# Fitting a nanobody to an NADPH-dependent FMN reductase-like protein

A binder at this site faces a problem of mixed chemistry. A helix presents charged and greasy side chains together, while a neighbouring strand offers backbone groups that need well-aligned hydrogen-bond partners. The target is an NADPH-dependent FMN reductase-like domain-containing protein from Pseudomonadota. Every structure and outcome here is a computational prediction, and none has been measured.

Target sequence: MNITIILGSVRQPSLTRTLAHCLADCLLMRDASLNWVDLREQPLPIVDPDYHSHVEDNPSAAVRQFIKKIAAADGVILASPLYQGSYSGVLKNALDHLTYDAFLRKPIGLISHGSTVQKCAQPCEHLLPVVRTLYGYPLQCQVTSAKQDFASDDEGRTWKIISEEVRERCERLADEMCEFLNQKREIIG

Starting nanobody: QVQLQESGGGLVQAGGSLRLSCAASGRTDSIKSMGWFRQAPGKEREFVAAILLVDGYTYDADSVKGRFAISRDNAKNTVYLQMNSLKPEDTAVYYCAALNEMIINFSERDADYWGQGTQVTVSS

Structure prediction before any mutation:
Amino acid sequence: MNITIILGSVRQPSLTRTLAHCLADCLLMRDASLNWVDLREQPLPIVDPDYHSHVEDNPSAAVRQFIKKIAAADGVILASPLYQGSYSGVLKNALDHLTYDAFLRKPIGLISHGSTVQKCAQPCEHLLPVVRTLYGYPLQCQVTSAKQDFASDDEGRTWKIISEEVRERCERLADEMCEFLNQKREIIG
Amino acid sequence: QVQLQESGGGLVQAGGSLRLSCAASGRTDSIKSMGWFRQAPGKEREFVAAILLVDGYTYDADSVKGRFAISRDNAKNTVYLQMNSLKPEDTAVYYCAALNEMIINFSERDADYWGQGTQVTVSS
Repeated sequence: MNITIILGSVRQPSLTRTLAHCLADCLLMRDASLNWVDLREQPLPIVDPDYHSHVEDNPSAAVRQFIKKIAAADGVILASPLYQGSYSGVLKNALDHLTYDAFLRKPIGLISHGSTVQKCAQPCEHLLPVVRTLYGYPLQCQVTSAKQDFASDDEGRTWKIISEEVRERCERLADEMCEFLNQKREIIG
Repeated sequence: QVQLQESGGGLVQAGGSLRLSCAASGRTDSIKSMGWFRQAPGKEREFVAAILLVDGYTYDADSVKGRFAISRDNAKNTVYLQMNSLKPEDTAVYYCAALNEMIINFSERDADYWGQGTQVTVSS
């Protein structure tokens, strides 16, 4: 099963990335093939609405490749930090390139990071209507994280998850993703 | 065009260690993932370990987990495979692979480039 992970973080180091790595470990243990879209390293141009009806004609190879990765994915993970009270602008811009049905029949996992427990869920909450507009199936389990869920090395350069609750939610989200895809395969077959 | 050159293979006794290197040259800015496969005599080529070059995220096959560690030096366009606690069943030709895509659990047919291989022999 092919799962595309979209990282909407532009900071280095990124706790959103560290969270995505934890989820990736859980998916890999379940024999998923992971394809990454790192929006810091693979930026997309600002959306051009003239191509919404003809996405294959977009002059940007990066946009065409991104659309192909979404089309080929069995499931998608959207990972975002909390920027200005919501999910990141680079993530919204990436999603703006997609057609209205780009997530049709696809399970969508939502994960986020914010500095405080009170606000860290906002990116996932704000992404729900976007996922539904793209005809996606947002998975019930979401993984949200705050700074206290992580510890750094001596110099703040590498970060690790120390929260057992966050690790367990990553496992639960991975289970929901895989269970959805197995059930979808049986219904179609 | 990308060229991959493995080195560091050899003969080692069981329980020993080796460190393999794979240096990439050519248009290396297109490479997003690198990894190692191995092929024992009479067997098919199998995945060993992989790394995303962007952030160093790694994945190891179950058969080597805890004993082998893949790492990178982006400044030298080189990845390494540290092999510890070697067993006779680790005897194989080890091949470096590289991809133009950010895929971590990739198959032999996903690889865009291959090295020539380096022999590792583990004696009992």

Numbering runs sequentially along each chain rather than following an antibody scheme, and swaps always refer to the binder. Each design is compared with the parent sequence, meaning the best so far.

At the outset, the binder's CDR2 loop lies against the target helix bearing R17, H21, A24, D25 and L28. Its CDR3 follows the target strand from S33 to W36 and reaches target K69.

## The helix face and the neighbouring strand

The design K32R + L53G + T58S + I103L is far less likely to bind, by the model. Of the original residues, only CDR3's I103 has a steady contact, against target N35. The variant has no reliable placement on the target, and the cause could lie in the strand contact or in altered loop shape.

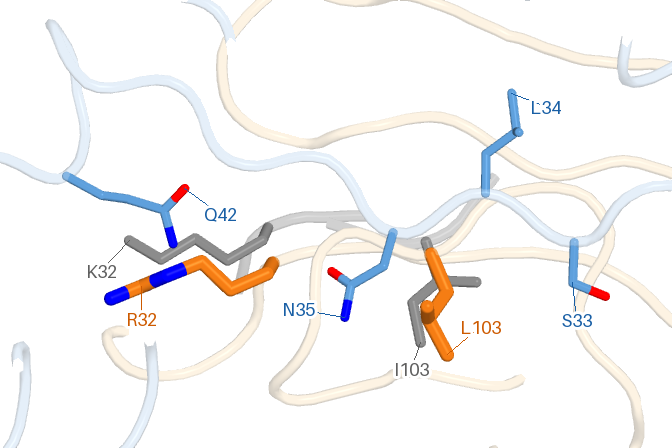
Swaps I103L and K32R near target S33, L34, N35 and Q42, with old side chains gray, new ones orange and target residues blue. Throughout, dashed lines are the polar contacts of just the one model drawn; the text counts only contacts that most of the models share.

With Y57R + Y59K in CDR2, the modelled interface deteriorates sharply. Binder Y57 normally lies across target H21, A24, D25, L28 and W36 and hydrogen-bonds to D25, while binder Y59 covers L28. No convincing complex forms, plausibly because flexible, charged chains replace rings over a partly hydrophobic surface.

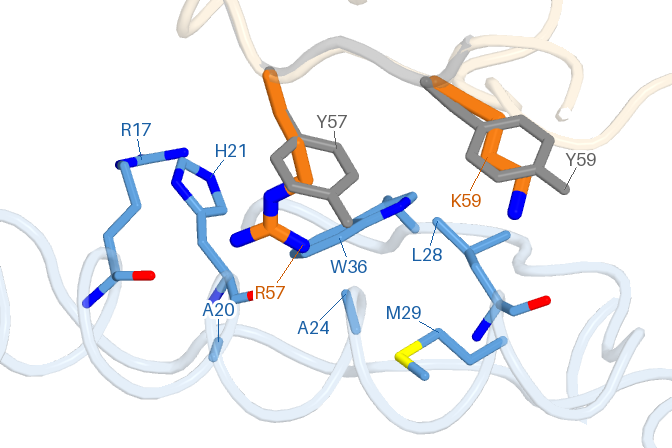
Y57R and Y59K overlaid on the parent's pose, near target H21, A24, L28 and W36.

With M102S + I103M in CDR3, the modelled interface improves. Serine keeps the backbone hydrogen bond and packing with target W36, and trades methionine's packing on target D38 and Q42 for a hydrogen bond to Q42. Binder M103 still rests on target N35, although binder Y57 loses touch with W36. A small residue may suit the polar surroundings of position 102, but neither swap is tested alone. This becomes the parent sequence.

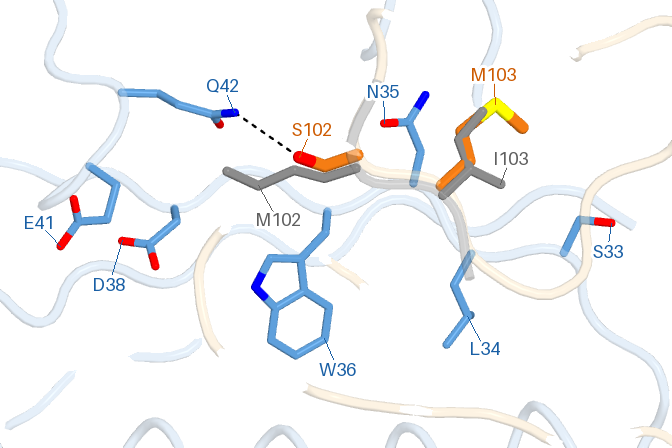
M102S and I103M beside target N35, W36, D38 and Q42.

K32T + L52E makes binding much less likely in the model. In CDR1, K32 only grazes target Q42, whereas CDR2's L52 packs against target W36. A carboxylate is a poor substitute for leucine against an indole ring, which may explain why no dependable pose emerges.

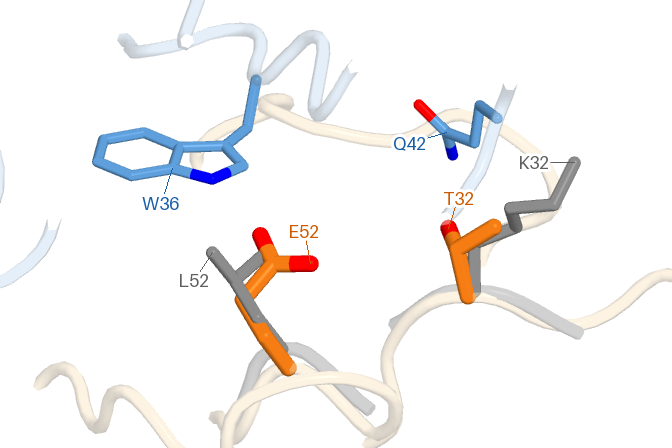
L52E and K32T superimposed on the parent's pose, with target W36 and Q42.

The design T58S + Y59W + S102A + M103I is more likely to bind, by the model. Binder W59 covers target L28 with a larger ring, and position 58 still has no steady contact. Alanine 102 gives up the hydrogen bond to target Q42 but keeps its hold on W36, while the restored I103 merely brushes the strand. Binder I104 gains packing on W36, and binder N105 loses its backbone bond to target S33. Better hydrophobic coverage may outweigh the lost bonds. All four swaps pass into the parent sequence.

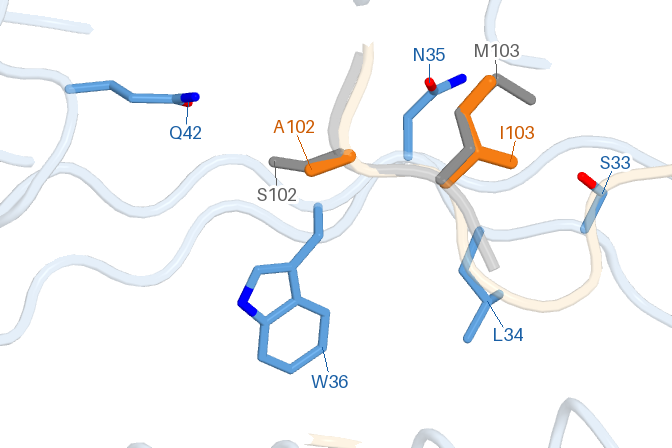
S102A and M103I along target S33 to W36 and Q42.

## CDR3 and the surroundings of target W36

After A102W + I104Y, the modelled interface deteriorates severely, leaving no credible pose. In the parent sequence, these positions form backbone hydrogen bonds with target W36 and L34 respectively, and I104 nestles against target L28, L34 and W36. Bulky rings could prevent the close approach that backbone pairing requires.

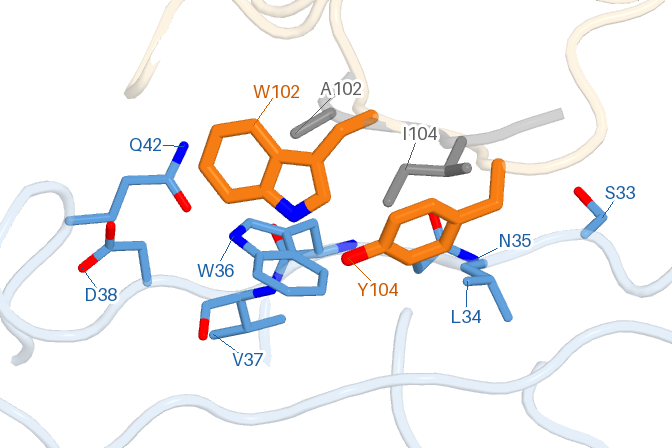
I104Y and A102W placed on the parent's pose, along target S33 to D38 and Q42.

D55N + E101Y + A102N + I103L leaves the nanobody far less likely to bind, by the model. The swaps remove the charges behind the salt bridges from binder D55 to target R17 and from binder E101 to target K69. That loss could explain the uncertain placement, though the strand-facing positions 102 and 103 change too.

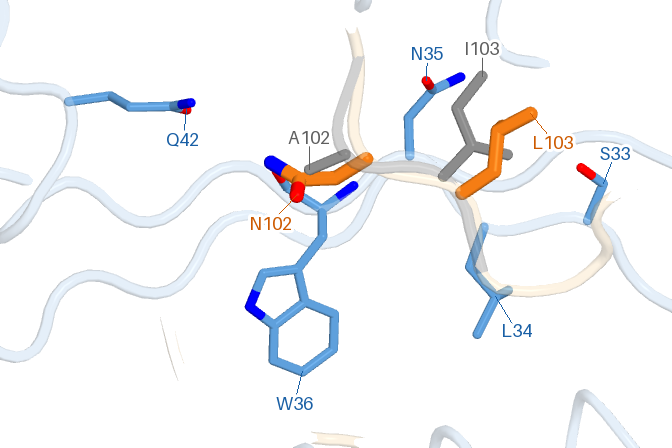
A102N and I103L overlaid on the parent's pose, near target N35, W36 and Q42.

For E101L + A102M, the modelled interface deteriorates greatly. Leucine just skims target Q65 and K69, so the salt bridge is gone. Methionine regains packing on target D38 and Q42, and binder Y57 and W59 pick up target W36 and M29 respectively, but binder I104 loses its packing on L34 and W36. The added contacts apparently cannot make up for the missing charge pair and looser fit.

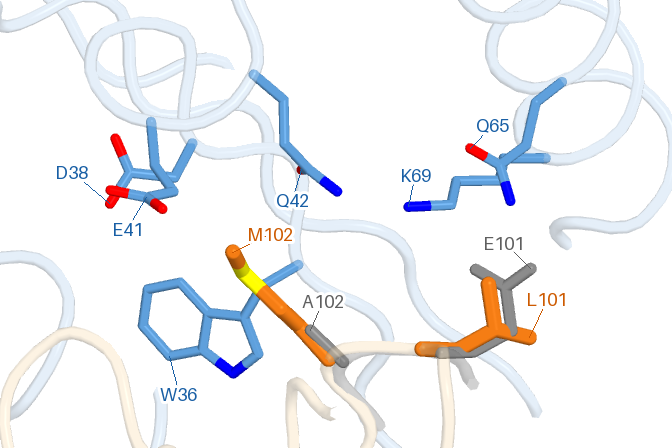
A102M and E101L among target W36, D38, Q42, Q65 and K69.

## The patch around target L28

The model rates Y57H + I104Y much less likely to bind and finds no trustworthy pose. Histidine is shorter than tyrosine and may fail to both cover the helix and reach target D25. Tyrosine at 104 again puts a large ring where isoleucine fits between helix and strand. Either swap could be responsible.

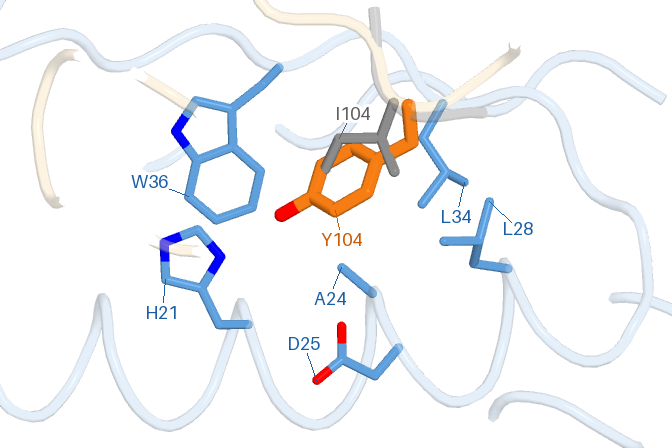
I104Y with target H21, A24, D25, L28, L34 and W36.

W59Y + I104L is less likely to bind, by the model. Both new residues still touch target L28, and leucine retains the backbone bond to target L34, but it no longer packs on L34 or W36. Binder N105 also slips off L28. Binder K32 gains contact with target Q42, and binder Y57 with W36 and the backbone of target H21. Despite those gains, isoleucine's branching or tryptophan's breadth seems to suit this patch better.

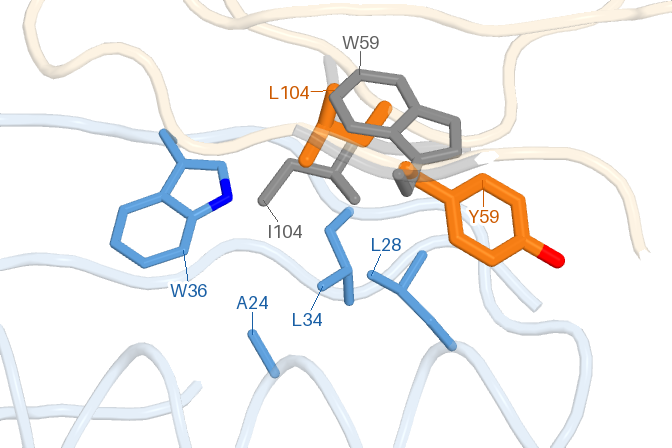
I104L and W59Y beside target A24, L28, L34 and W36.

## The loop at target A32 and the charged rim

With I103L + N105L, the modelled interface deteriorates markedly and the pose becomes uncertain. Leucine cannot reproduce the side-chain hydrogen bond from binder N105 to the backbone of target A32, and its greasy bulk may fit this loop poorly. The slight contacts of binder I103 offer little explanation.

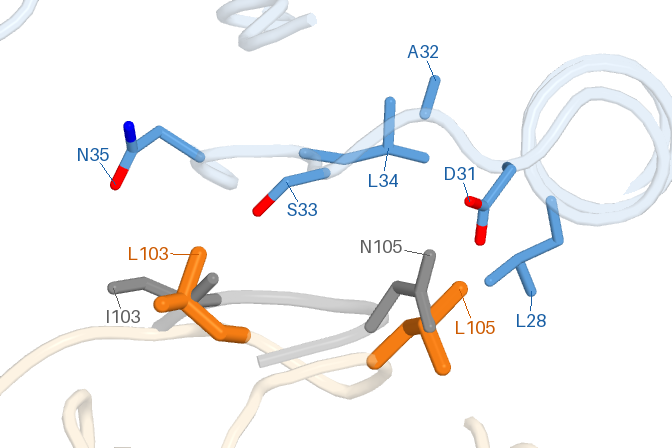
N105L and I103L superimposed on the parent's pose, near target L28 and D31 to N35.

D55S + I103V is also far less likely to bind, by the model, with no settled placement. Binder D55 pairs with target R17 and hydrogen-bonds to target H21, although it lies near the like charge of target D38. Serine would relieve that repulsion but forfeit the salt bridge, probably a poor trade. Valine's share in the result is unknown.

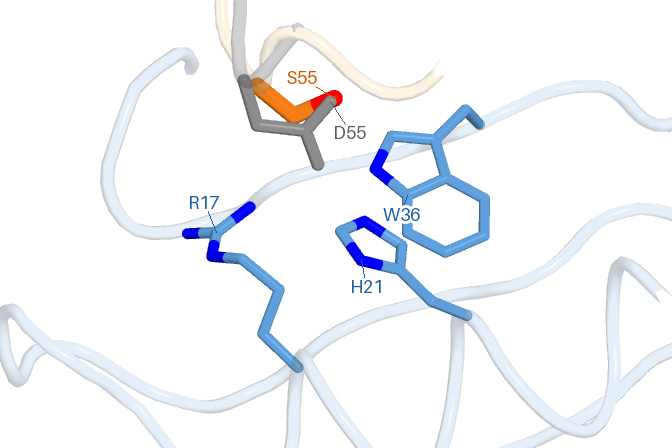
D55S overlaid on the parent's pose, with target R17, H21 and W36.

Under L52F + W59Y + I103F + N105S, the modelled interface deteriorates steeply. The swaps add bulk beside target W36 and N35 while shrinking both residues that they replace on target L28. With no reliable complex to inspect, crowding and lost coverage cannot be told apart.

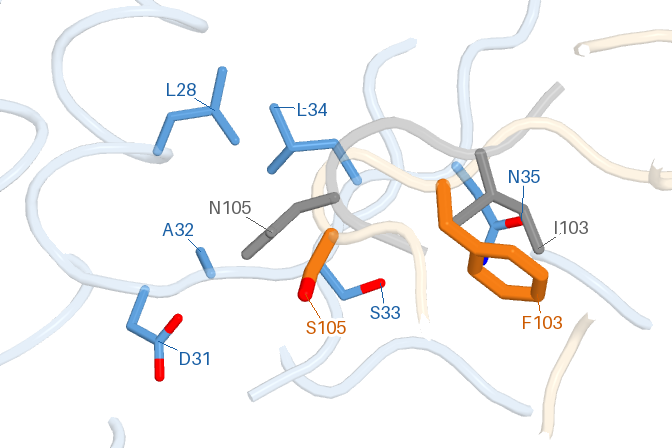
N105S and I103F placed on the parent's pose, near target L28 and D31 to N35.

V54S + N105G makes the nanobody more likely to bind, by the model. In CDR2, serine keeps valine's contact with target E41 but not with target D38. Glycine surrenders the bond to target A32 and only brushes target L28 and S33. These reduced contacts do not explain the gain. Serine may suit its acidic neighbours, or glycine may let CDR3 bend more comfortably. Both swaps join the parent sequence.

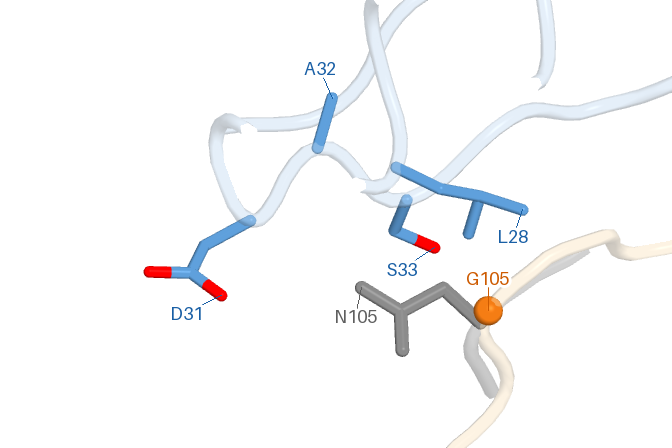
N105G beside target L28, D31, A32 and S33.

## The edges of the site and the helix contacts

The design K32L + Y57W is much less likely to bind, by the model, and lacks a convincing pose. Binder K32 now packs on target Q42, a polar partner less suited to leucine. Tryptophan at 57 remains aromatic but has no hydroxyl, so the failure may reflect tyrosine's particular shape and hydrogen bonding to target D25.

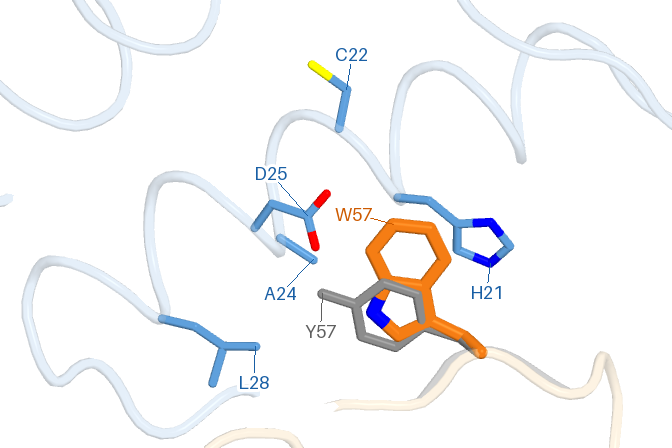
Y57W overlaid on the parent's pose, against target H21, A24, D25 and L28.

E101W + G105V causes the modelled interface to deteriorate drastically, with no dependable placement. Tryptophan cannot form the salt bridge to target K69, and valine may stiffen or crowd the loop near target L28 and S33. Every replacement of binder E101 has fared badly, though always alongside other swaps.

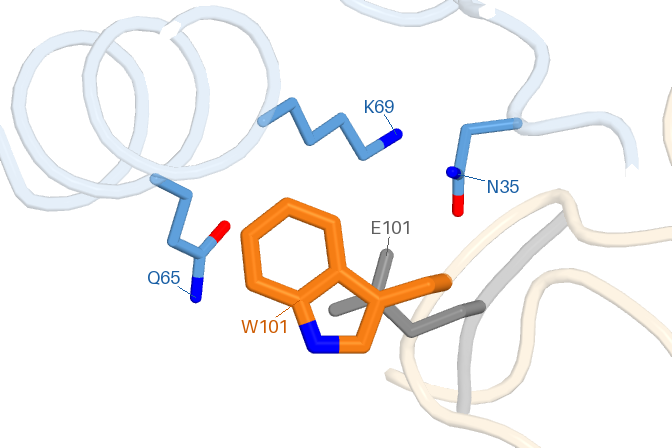
E101W near target N35, Q65 and K69.

With S54T + D55I, binding becomes far less likely in the model. Threonine adds a methyl group near target E41, while isoleucine can neither pair with target R17 nor hydrogen-bond to target H21. Losing those polar contacts is the likelier reason that no firm pose is found.

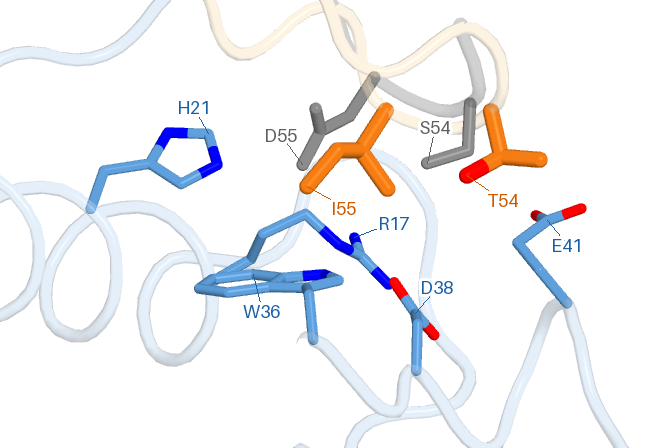
D55I and S54T superimposed on the parent's pose, with target R17, H21, D38 and E41.

## The interface as a whole

The best design is the parent sequence established by V54S + N105G. It differs from the start by V54S + T58S + Y59W + M102A + N105G and is far more likely to bind, by the model, with a confidently predicted interface.

Final nanobody: QVQLQESGGGLVQAGGSLRLSCAASGRTDSIKSMGWFRQAPGKEREFVAAILLSDGYSWDADSVKGRFAISRDNAKNTVYLQMNSLKPEDTAVYYCAALNEAIIGFSERDADYWGQGTQVTVSS

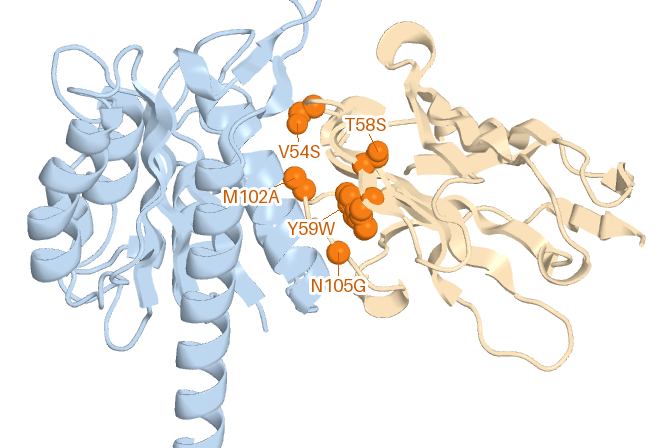
The final complex, with the target pale blue, the binder pale orange and the side chains that differ from the start as orange spheres.

The predictions favor a hydrophobic centre on the binder: L52 against target W36, W59 over target L28, and I104 between target L28, L34 and W36. They favor tyrosine at binder 57 to span the helix and bond to target D25, and acids at binder 55 and 101 to pair with target R17 and K69. Binder positions 102 and 104 should keep their backbone bonds to the strand. Small residues at binder 54, 102 and 105 accompany the gains, with K32 and I103 retained at the margins.

Because the swaps come in groups, these preferences remain inferences. The predictions argue against removing either salt bridge, putting charge into the hydrophobic centre, replacing binder Y57, or crowding the target strand with aromatic rings.